Minibinder variants against Bacillus subtilis YcbG

The target is the uncharacterized HTH-type transcriptional regulator YcbG.

Target sequence: MYEGLEDLKVDTVNRKTLAKQVIERIVHLLSSGQLRAGDKLPTEMELMDILHVSRPVLREALSSLETLGVITRKTRGGTYFNDKIGMQPFSVMLALATDNLPAIIEARMALELGLVTIAAEKINEEELQRLQKTIDDIANSTDNHYGEADKEFHRIIALSANNPVVEGMIQSLLITHAKIDSQIPYRERDVTVEYHKKIYDALAKRDPYKAHYHMYEHLKFVRDKILKGMDEK

Starting binder sequence: NKFLDVHLETAENMNSPAGTFFILASMLTYAALHGEDGDKQLKKALKVVKKSSKKRPKDKKQYDLAADYLKIQVYLMKAIGFMN

Predicted complex (target, then binder):
Amino acid sequence: MYEGLEDLKVDTVNRKTLAKQVIERIVHLLSSGQLRAGDKLPTEMELMDILHVSRPVLREALSSLETLGVITRKTRGGTYFNDKIGMQPFSVMLALATDNLPAIIEARMALELGLVTIAAEKINEEELQRLQKTIDDIANSTDNHYGEADKEFHRIIALSANNPVVEGMIQSLLITHAKIDSQIPYRERDVTVEYHKKIYDALAKRDPYKAHYHMYEHLKFVRDKILKGMDEK
Amino acid sequence: NKFLDVHLETAENMNSPAGTFFILASMLTYAALHGEDGDKQLKKALKVVKKSSKKRPKDKKQYDLAADYLKIQVYLMKAIGFMN
């Protein structure tokens, strides 16, 4: 009973909630269209006045936003929303996986699965035509070095999701692609074409469930091949 | 939603904070596209982060950071009208 009341002291979340509310109100400046990515925030004095909060509460909120990469400070130039909202979390989490190939492969799978479901809703006819061309280029390859067409297939899908909120996912995928490409021990052209055709068909039909399923099966196959190669070393 | 559960299960089987973060960030983006309750789905994602952190205590700081980033992603998506 007594220790349950101490656990319920999380009810003082109103103090933490106050800083959280400040964060939400500052982010609301973007959603209302009053400010945009890269824009300068009001000064600390102005924000205190507008939000009716103490300096310690405001500084806690601003410190949190800066640590999370939503805002940045410029010496003598004030505080700004970052140009690429939400990009820093993906960049930081990816940097933590540096030199950990299994973690980079997992990151690629997670990113591509998310992006392909968005692509199923947003990919346009021009992008679908380019996607089909990459499949044709792989199928008609006279050697096993079709890596550029394979990379372009995945790049087209990622870029078709082009949405400011998911920008960090897109940029992180491009980085993970570069890091993984040289680690694939061998390529199987016919198998790759089969997976890519199934993904293409799902995208053309605007079916995010099949797009996710076939991308997952494709990336699982690639992951298992790379990880098997590591064990044999 | 069946795909949301698949993402949560996949995240539980990730072996790194980066993999856990990216699959859960993808889950929350997908949830937003389909009009799911952002606060409810965030709570589910954070449970998985906490569970993963307990499995890999050496990575606690990285999982704590992942949790904070998932929260701000949801706040940003709600702020621009992308999520409920």
């Amino acid at each position: 009973m007594y220790e349950g009341l101490e656990d319920l002291k999380v009810d003082t979340v109103n103090r933490k909630t106050l800083a959280k509310q400040v964060i939400e109100r500052i982010v609301h400046l973007l959603s209302s269209g009053q400010l945009r990515a890269g824009d300068k925030l009001p000064t600390e004095m102005e924000l205190m006045d507008i939000l009716h909060v103490s300096r310690p509460v405001l500084r806690e909120a601003l410190s949190s936003l800066e640590t999370l990469g939503v805002i940045t400070r410029k010496t003598r130039g004030g505080t700004y929303f970052n140009d690429k909202i939400g990009m820093q979390p993906f960049s930081v989490m990816l940097a933590l996986a540096t030199d950990n190939l299994p973690a980079i492969i997992e990151a690629r799978m997670a990113l591509e699965l998310g992006l392909v479901t968005i692509a199923a809703e947003k990919i346009n006819e021009e992008e679908l035509q380019r996607l089909q061309k990459t499949i044709d280029d792989i199928a008609n390859s006279t050697d096993n070095h079709y890596g550029e067409a394979d990379k372009e297939f995945h790049r087209i899908i990622a870029l078709s999701a082009n949405n400011p909120v998911v920008e960090g996912m897109i940029q992180s995928l491009l980085i993970t692609h570069a890091k993984i490409d040289s680690q694939i021990p061998y390529r199987e052209r016919d198998v790759t074409v089969e997976y890519h055709k199934k993904i293409y068909d799902a995208l053309a039909k605007r079916d995010p469930y099949k797009a996710h399923y076939h991308m997952y099966e494709h990336l699982k196959f690639v992951r298992d091949k790379i990880l098997k190669g590591m064990d044999e070393k | 939603n069946k795909f949301l559960d698949v993402h949560l299960e996949t995240a539980e089987n990730m072996n790194s904070p980066a993999g856990t973060f990216f699959i859960l960030a993808s889950m929350l983006t997908y949830a937003a596209l389909h009009g799911e309750d952002g606060d409810k789905q965030l709570k589910k994602a954070l449970k998985v982060v906490k569970k993963s952190s307990k499995k890999r205590p050496k990575d606690k700081k990285q999982y704590d950071l992942a949790a904070d980033y998932l929260k701000i992603q949801v706040y940003l998506m709600k702020a621009i009208g992308f999520m409920n």

All structures and binding outcomes here are computational estimates, and none has been measured.

1. What does L76Y do to the starting binder, where L76 in helix 4 only grazes target G86?

Result: Predicted affinity rises sharply, and this mutant becomes the baseline. Y76 rests against target I85 and G86, while binder I72 also reaches I85, and binder D68 and Y69 engage target L68. The gain may come from how helix 4 settles as a whole, more than from a specific need for tyrosine.

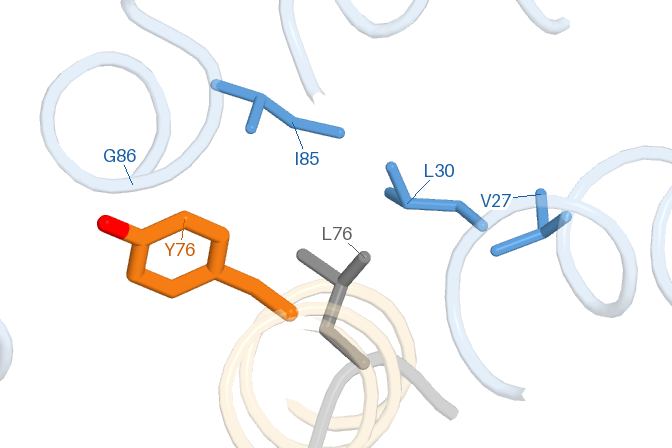
L76Y, with the old side chain in gray, the new one in orange, and target V27, L30, I85 and G86 in blue. These views use one predicted model apiece and draw its polar contacts as dashes; some don't hold up in repeat predictions, and the text doesn't count them.

2. Binder K2 brushes target Y209, and F22 in helix 2 nestles among target F90, M93, L94, A107, L111 and S172. How does K2D+F22A fare?

Result: Computed binding goes down steeply, and the baseline stays. The mutant cannot be placed reliably on the target, so contacts offer no explanation. The charge reversal, the loss of the ring or their combination could be responsible.

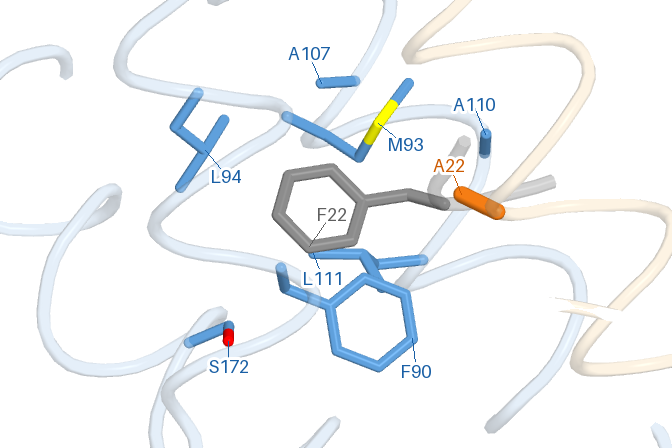
F22A, shown with target residues including F90, M93, L94 and L111.

3. What about P17L+F22V+Y75L, which changes that same phenylalanine along with binder P17, lightly touching target M93, and Y75, lying against target V27?

Result: The mutant is predicted to bind far more weakly and is set aside. No dependable bound structure emerges. Replacing proline could alter the start of helix 2, and the other edits remove aromatic bulk, but their effects cannot be separated.

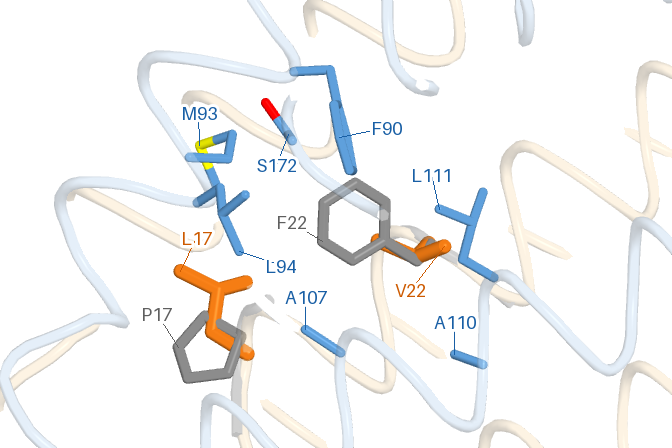
F22V+P17L, with target residues including F90, M93, A107 and L111.

4. In helix 1, binder F3 lies against target T117, P208, Y209 and H212, while T10 skims target L113 and H212. What follows from F3S+T10L?

Result: The pair is expected to reduce affinity greatly and is not kept. S3 retains only target H212, now with a hydrogen bond, and L10 just reaches target E106. Binder N15 and S16 lose their hydrogen bonds to E106. Serine is plausibly too small and polar for the patch that F3 covers, although T10L may share the blame.

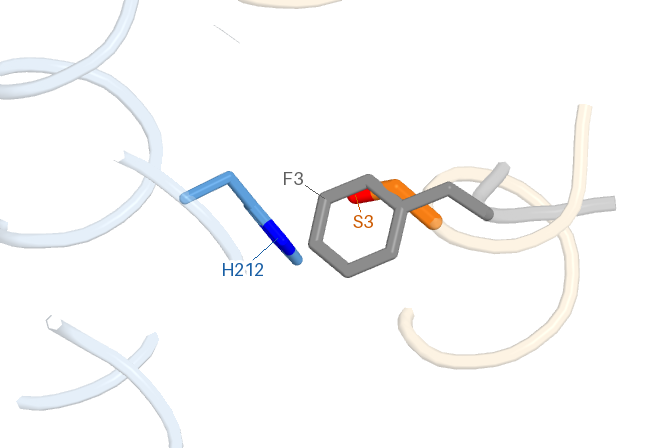
F3S beside target H212, with the old binder overlaid on the new pose.

5. Binder H7 makes only glancing contact with target T117. Does H7Q change anything?

Result: Predicted affinity holds about level, so the baseline keeps H7. Glutamine is just as marginal against T117. Binder T10 gains a hydrogen bond to target H212 while Y69 loses one to target L68, and such shifts may offset each other.

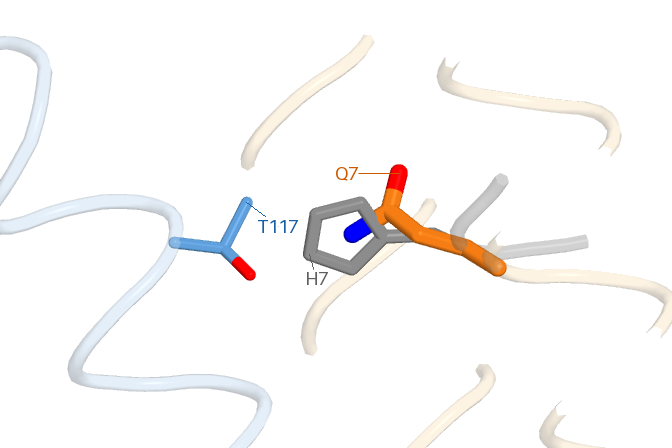
H7Q next to target T117.

6. How does F3M alone compare, replacing the ring that covers target T117, P208, Y209 and H212?

Result: Computed binding goes up, and M3 joins the baseline. Methionine keeps target T117, P208 and H212, while binder V6 meets target Y209 and H212, and binder H7 hydrogen-bonds to T117. A flexible hydrophobic chain probably fills this patch while letting neighboring residues settle in.

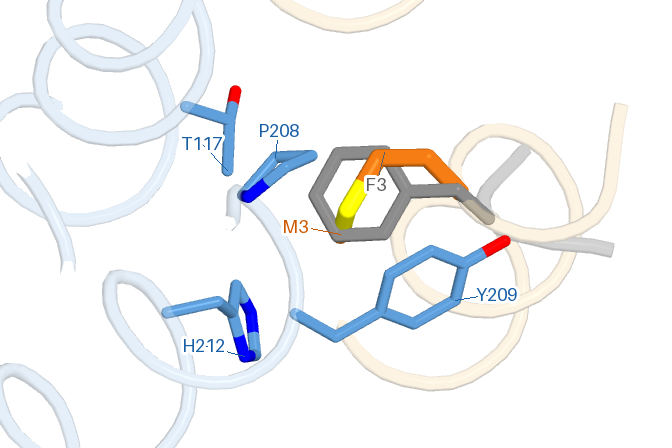
F3M among target T117, P208, Y209 and H212.

7. Binder Q73 in helix 4 leans on target F90. What is the effect of Q73M?

Result: The edit is predicted to be harmless but no real help, and it is left out. M73 contacts target V165 instead, and binder F22 loses touch with target M93 and S172. The extra hydrophobicity seems to redistribute packing without improving it.

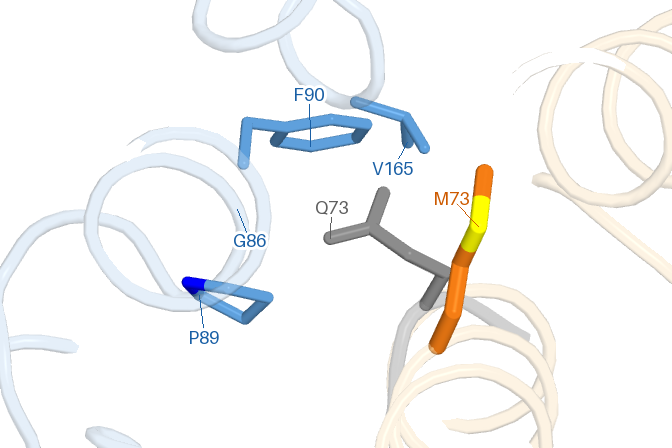
Q73M with target G86, P89, F90 and V165.

8. Binder N13 in helix 1 scarcely reaches target E106, whereas S16 in the following loop hydrogen-bonds to it through both backbone and side chain. What does N13K+S16T do?

Result: Predicted affinity rises slightly, and both edits are carried forward. T16 preserves those bonds and adds packing against target A103 and E106, while K13 only grazes target E106 and Y216. Threonine's added methyl group may help, as may a positive charge near the glutamate, but neither edit is tested alone.

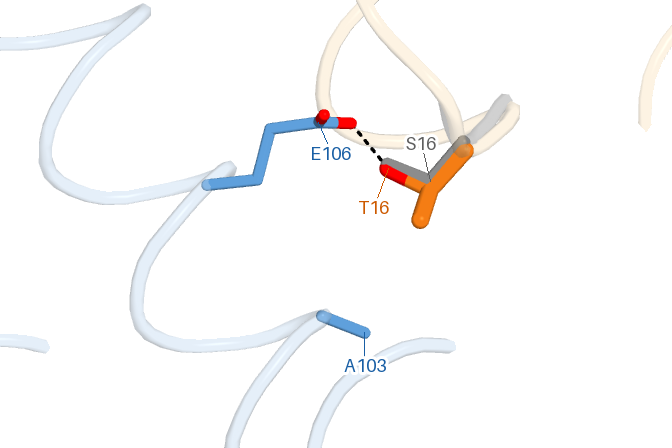
S16T beside target A103 and E106.

9. What happens with Y30H, given that Y30 in binder helix 2 lies on target T117 and E121 and hydrogen-bonds to the latter?

Result: Computed binding is essentially unchanged, and Y30 stays. The shorter histidine hardly reaches either residue, while binder Q73 gains a hydrogen bond to the backbone of target V165. The tyrosine's bond may be worth little, as is common where water competes for the same groups.

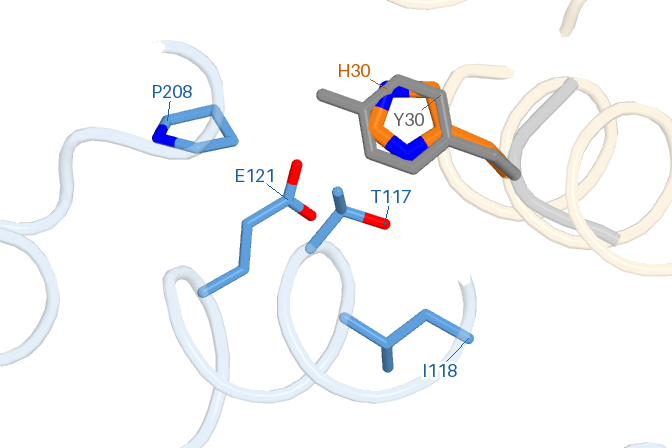
Y30H with target T117, I118, E121 and P208.

10. Binder V6 contacts target Y209 and H212, the N15 backbone hydrogen-bonds to target E106, and H34 both touches and hydrogen-bonds to target E121. How does V6L+N15Y+H34N perform?

Result: The mutant is predicted to bind about as tightly as the baseline, which stands. L6 keeps the same partners, Y15 keeps the backbone bond, and N34 largely lets go of E121. Position 15 probably tolerates substitution because its bond comes from the main chain.

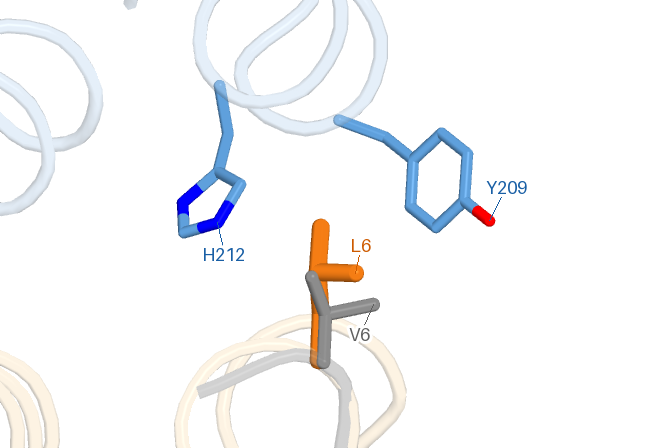
V6L against target Y209 and H212.

11. In helix 4, binder D68 sits against the target's L68. What comes of D68V?

Result: Predicted affinity hardly moves, and the aspartate is retained. V68 only skims target I23 and V27, binder I72 loses target L68, and binder K60 comes near the similarly charged target K20. Valine may bury too little surface here to offer an advantage.

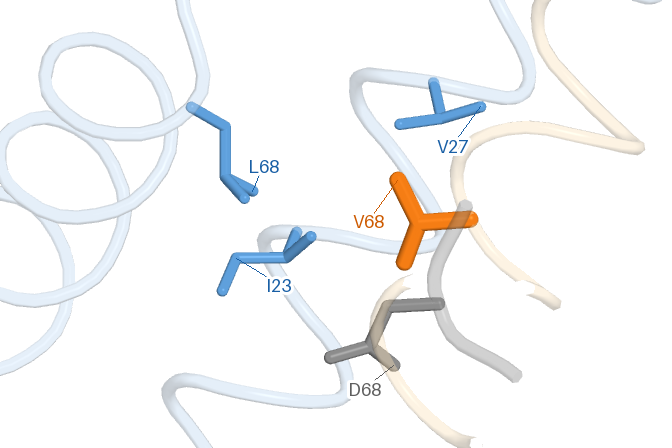
D68V with target I23, V27 and L68.

12. Next along helix 4, binder Y69 covers target L68, P89, V92 and M93. How does Y69L turn out?

Result: It is expected to enhance affinity slightly, and it enters the baseline. L69 keeps target P89, V92 and M93 and trades target L68 for V27. Farther away, binder T10 and K13 gain contact with target Y216. Removing the bulky ring may allow a small adjustment in how the binder sits.

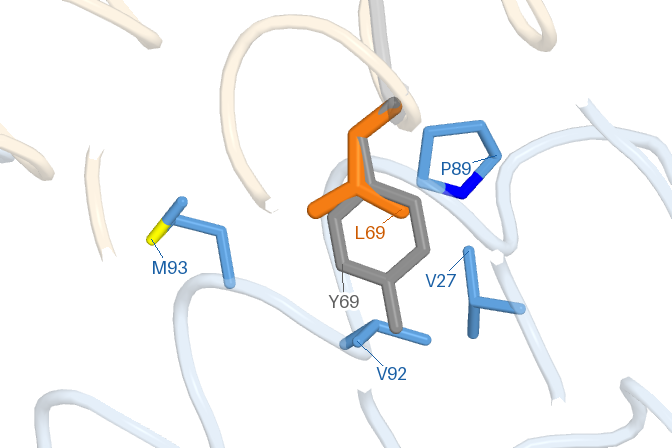
Y69L with target V27, P89, V92 and M93, the old binder overlaid on the new pose.

13. Binder N15 hydrogen-bonds to target E106 through its backbone, I23 touches target A110 and L113, and Y76 rests on target I85. What does N15E+I23A+Y76L bring?

Result: Computed binding goes up a little, making this mutant the baseline. E15 keeps the backbone bond despite placing a negative charge near E106, A23 only brushes A110, and L76 meets target I85 and P89. Binder H7 gains a hydrogen bond to target T117. These contacts do not clearly explain the gain, but tyrosine at 76 appears dispensable in this setting.

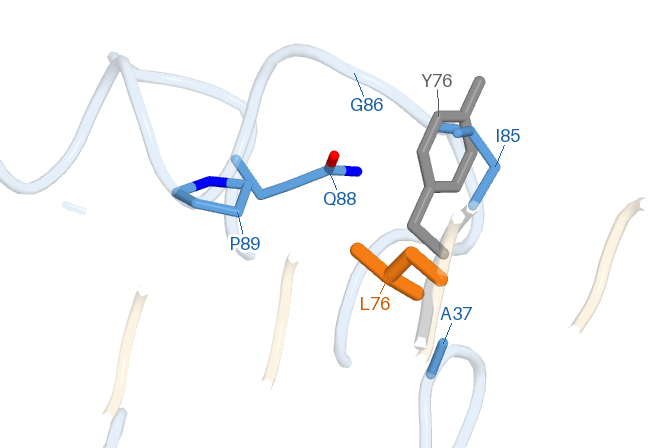
Y76L with target A37, I85, G86, Q88 and P89.

14. Binder T29 in helix 2 meets target V165, V166 and M169. In helix 4, L76 touches target I85 and P89, and I80 also touches I85. How does T29I+L76Q+I80H compare?

Result: Predicted affinity stays about the same, and none of the edits is adopted. I29 keeps only M169. Q76 contacts target A37 and hydrogen-bonds to the backbone of target G86, while H80 keeps I85 and bonds to the backbone of target D83. The new polar contacts may compensate for lost hydrophobic packing.

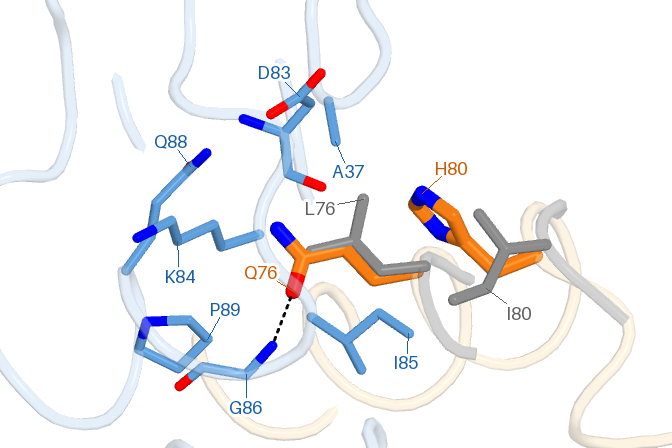
L76Q+I80H with target residues including A37, D83, I85 and G86.

15. What does L69G do, removing the binder side chain that lies on target V27, P89, V92 and M93?

Result: The edit is predicted to be roughly neutral, and L69 remains. Glycine just grazes P89, but binder L65, A66 and Q73 pick up target H28, M93 and P89, respectively. Neighbors seem able to compensate, suggesting that position 69 does not need bulk.

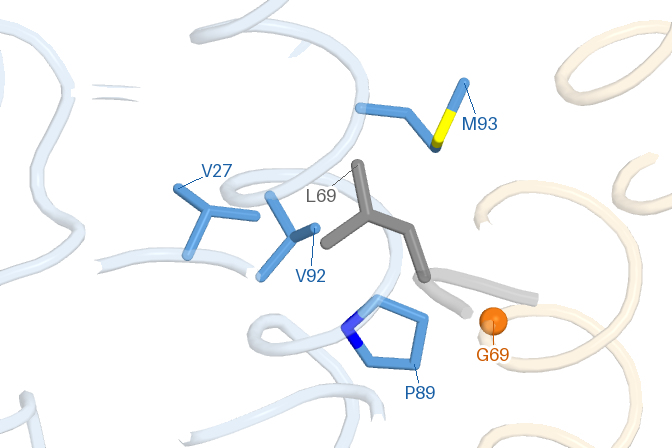
L69G with target V27, P89, V92 and M93.

16. Binder F22 is surrounded by target F90, M93, L94, A107 and L111. What is the outcome of F22A on its own?

Result: Computed binding shows little change, and the baseline keeps F22. A22 retains only A107 and L111, so the contacts do not explain the tolerance. The steep predicted losses in mutants 2 and 3 may reflect their accompanying edits, or an earlier baseline that depends more on this ring.

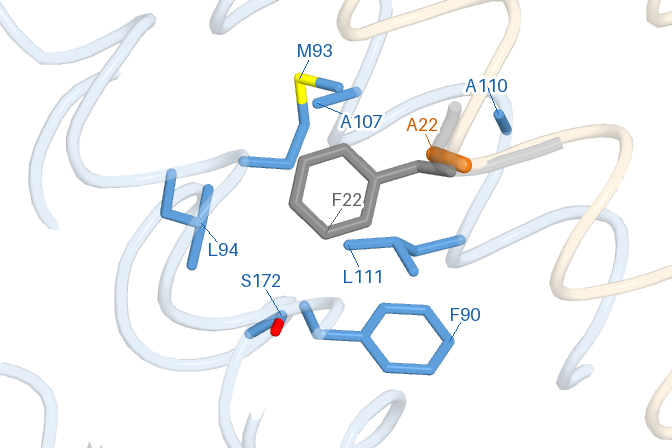
F22A with target residues including F90, M93, L94, A107 and L111.

The best design overall is mutant 13, which is predicted to bind far more tightly than the start and has a confidently modelled interface. It carries F3M+N13K+N15E+S16T+I23A+Y69L, with position 76 back at leucine.

Final binder sequence: NKMLDVHLETAEKMETPAGTFFALASMLTYAALHGEDGDKQLKKALKVVKKSSKKRPKDKKQYDLAADLLKIQVYLMKAIGFMN

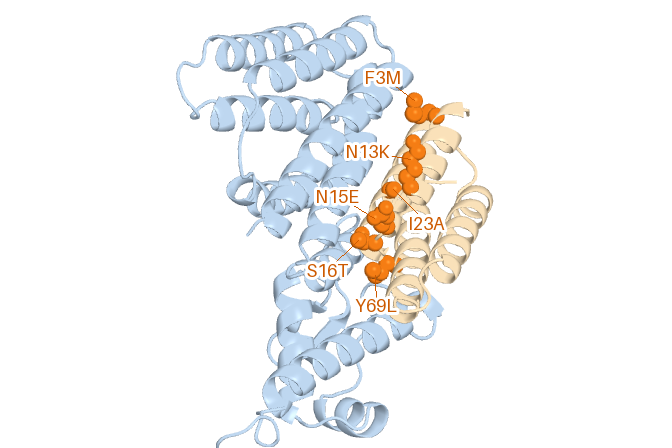
The whole final complex, with the target pale blue, the binder pale orange, and side chains that differ from the start as orange spheres.

The predictions favor a binder that spreads hydrophobic contact over several target patches and adds hydrogen bonds to target E106. In helix 1 they favor a flexible nonpolar residue at position 3, with methionine ahead of phenylalanine against target T117, P208 and Y209, and an aliphatic residue at 6. In the loop, the backbones of 15 and 16 and a hydroxyl at 16 hold E106. Threonine at 16 with lysine at 13 is slightly preferred.

In helix 2, binder F21 and F22 cover the hydrophobic surface around target F90 and M93, although the final design tolerates alanine at 22. Binder T29 and L33 cover the region around target V165. In helix 4, leucine is slightly favored over tyrosine at 69, and binder I72, L76 and I80 line the surface around target I85 and P89. The preference at 76 depends on context, with tyrosine strongly favored only in the starting design.

The changes to avoid are those with large predicted losses: a small polar residue at 3 combined with T10L, and a smaller residue at 22 combined with K2D or P17L+Y75L. Simply adding hydrophobicity at binder position 68 or 73 brings no predicted benefit.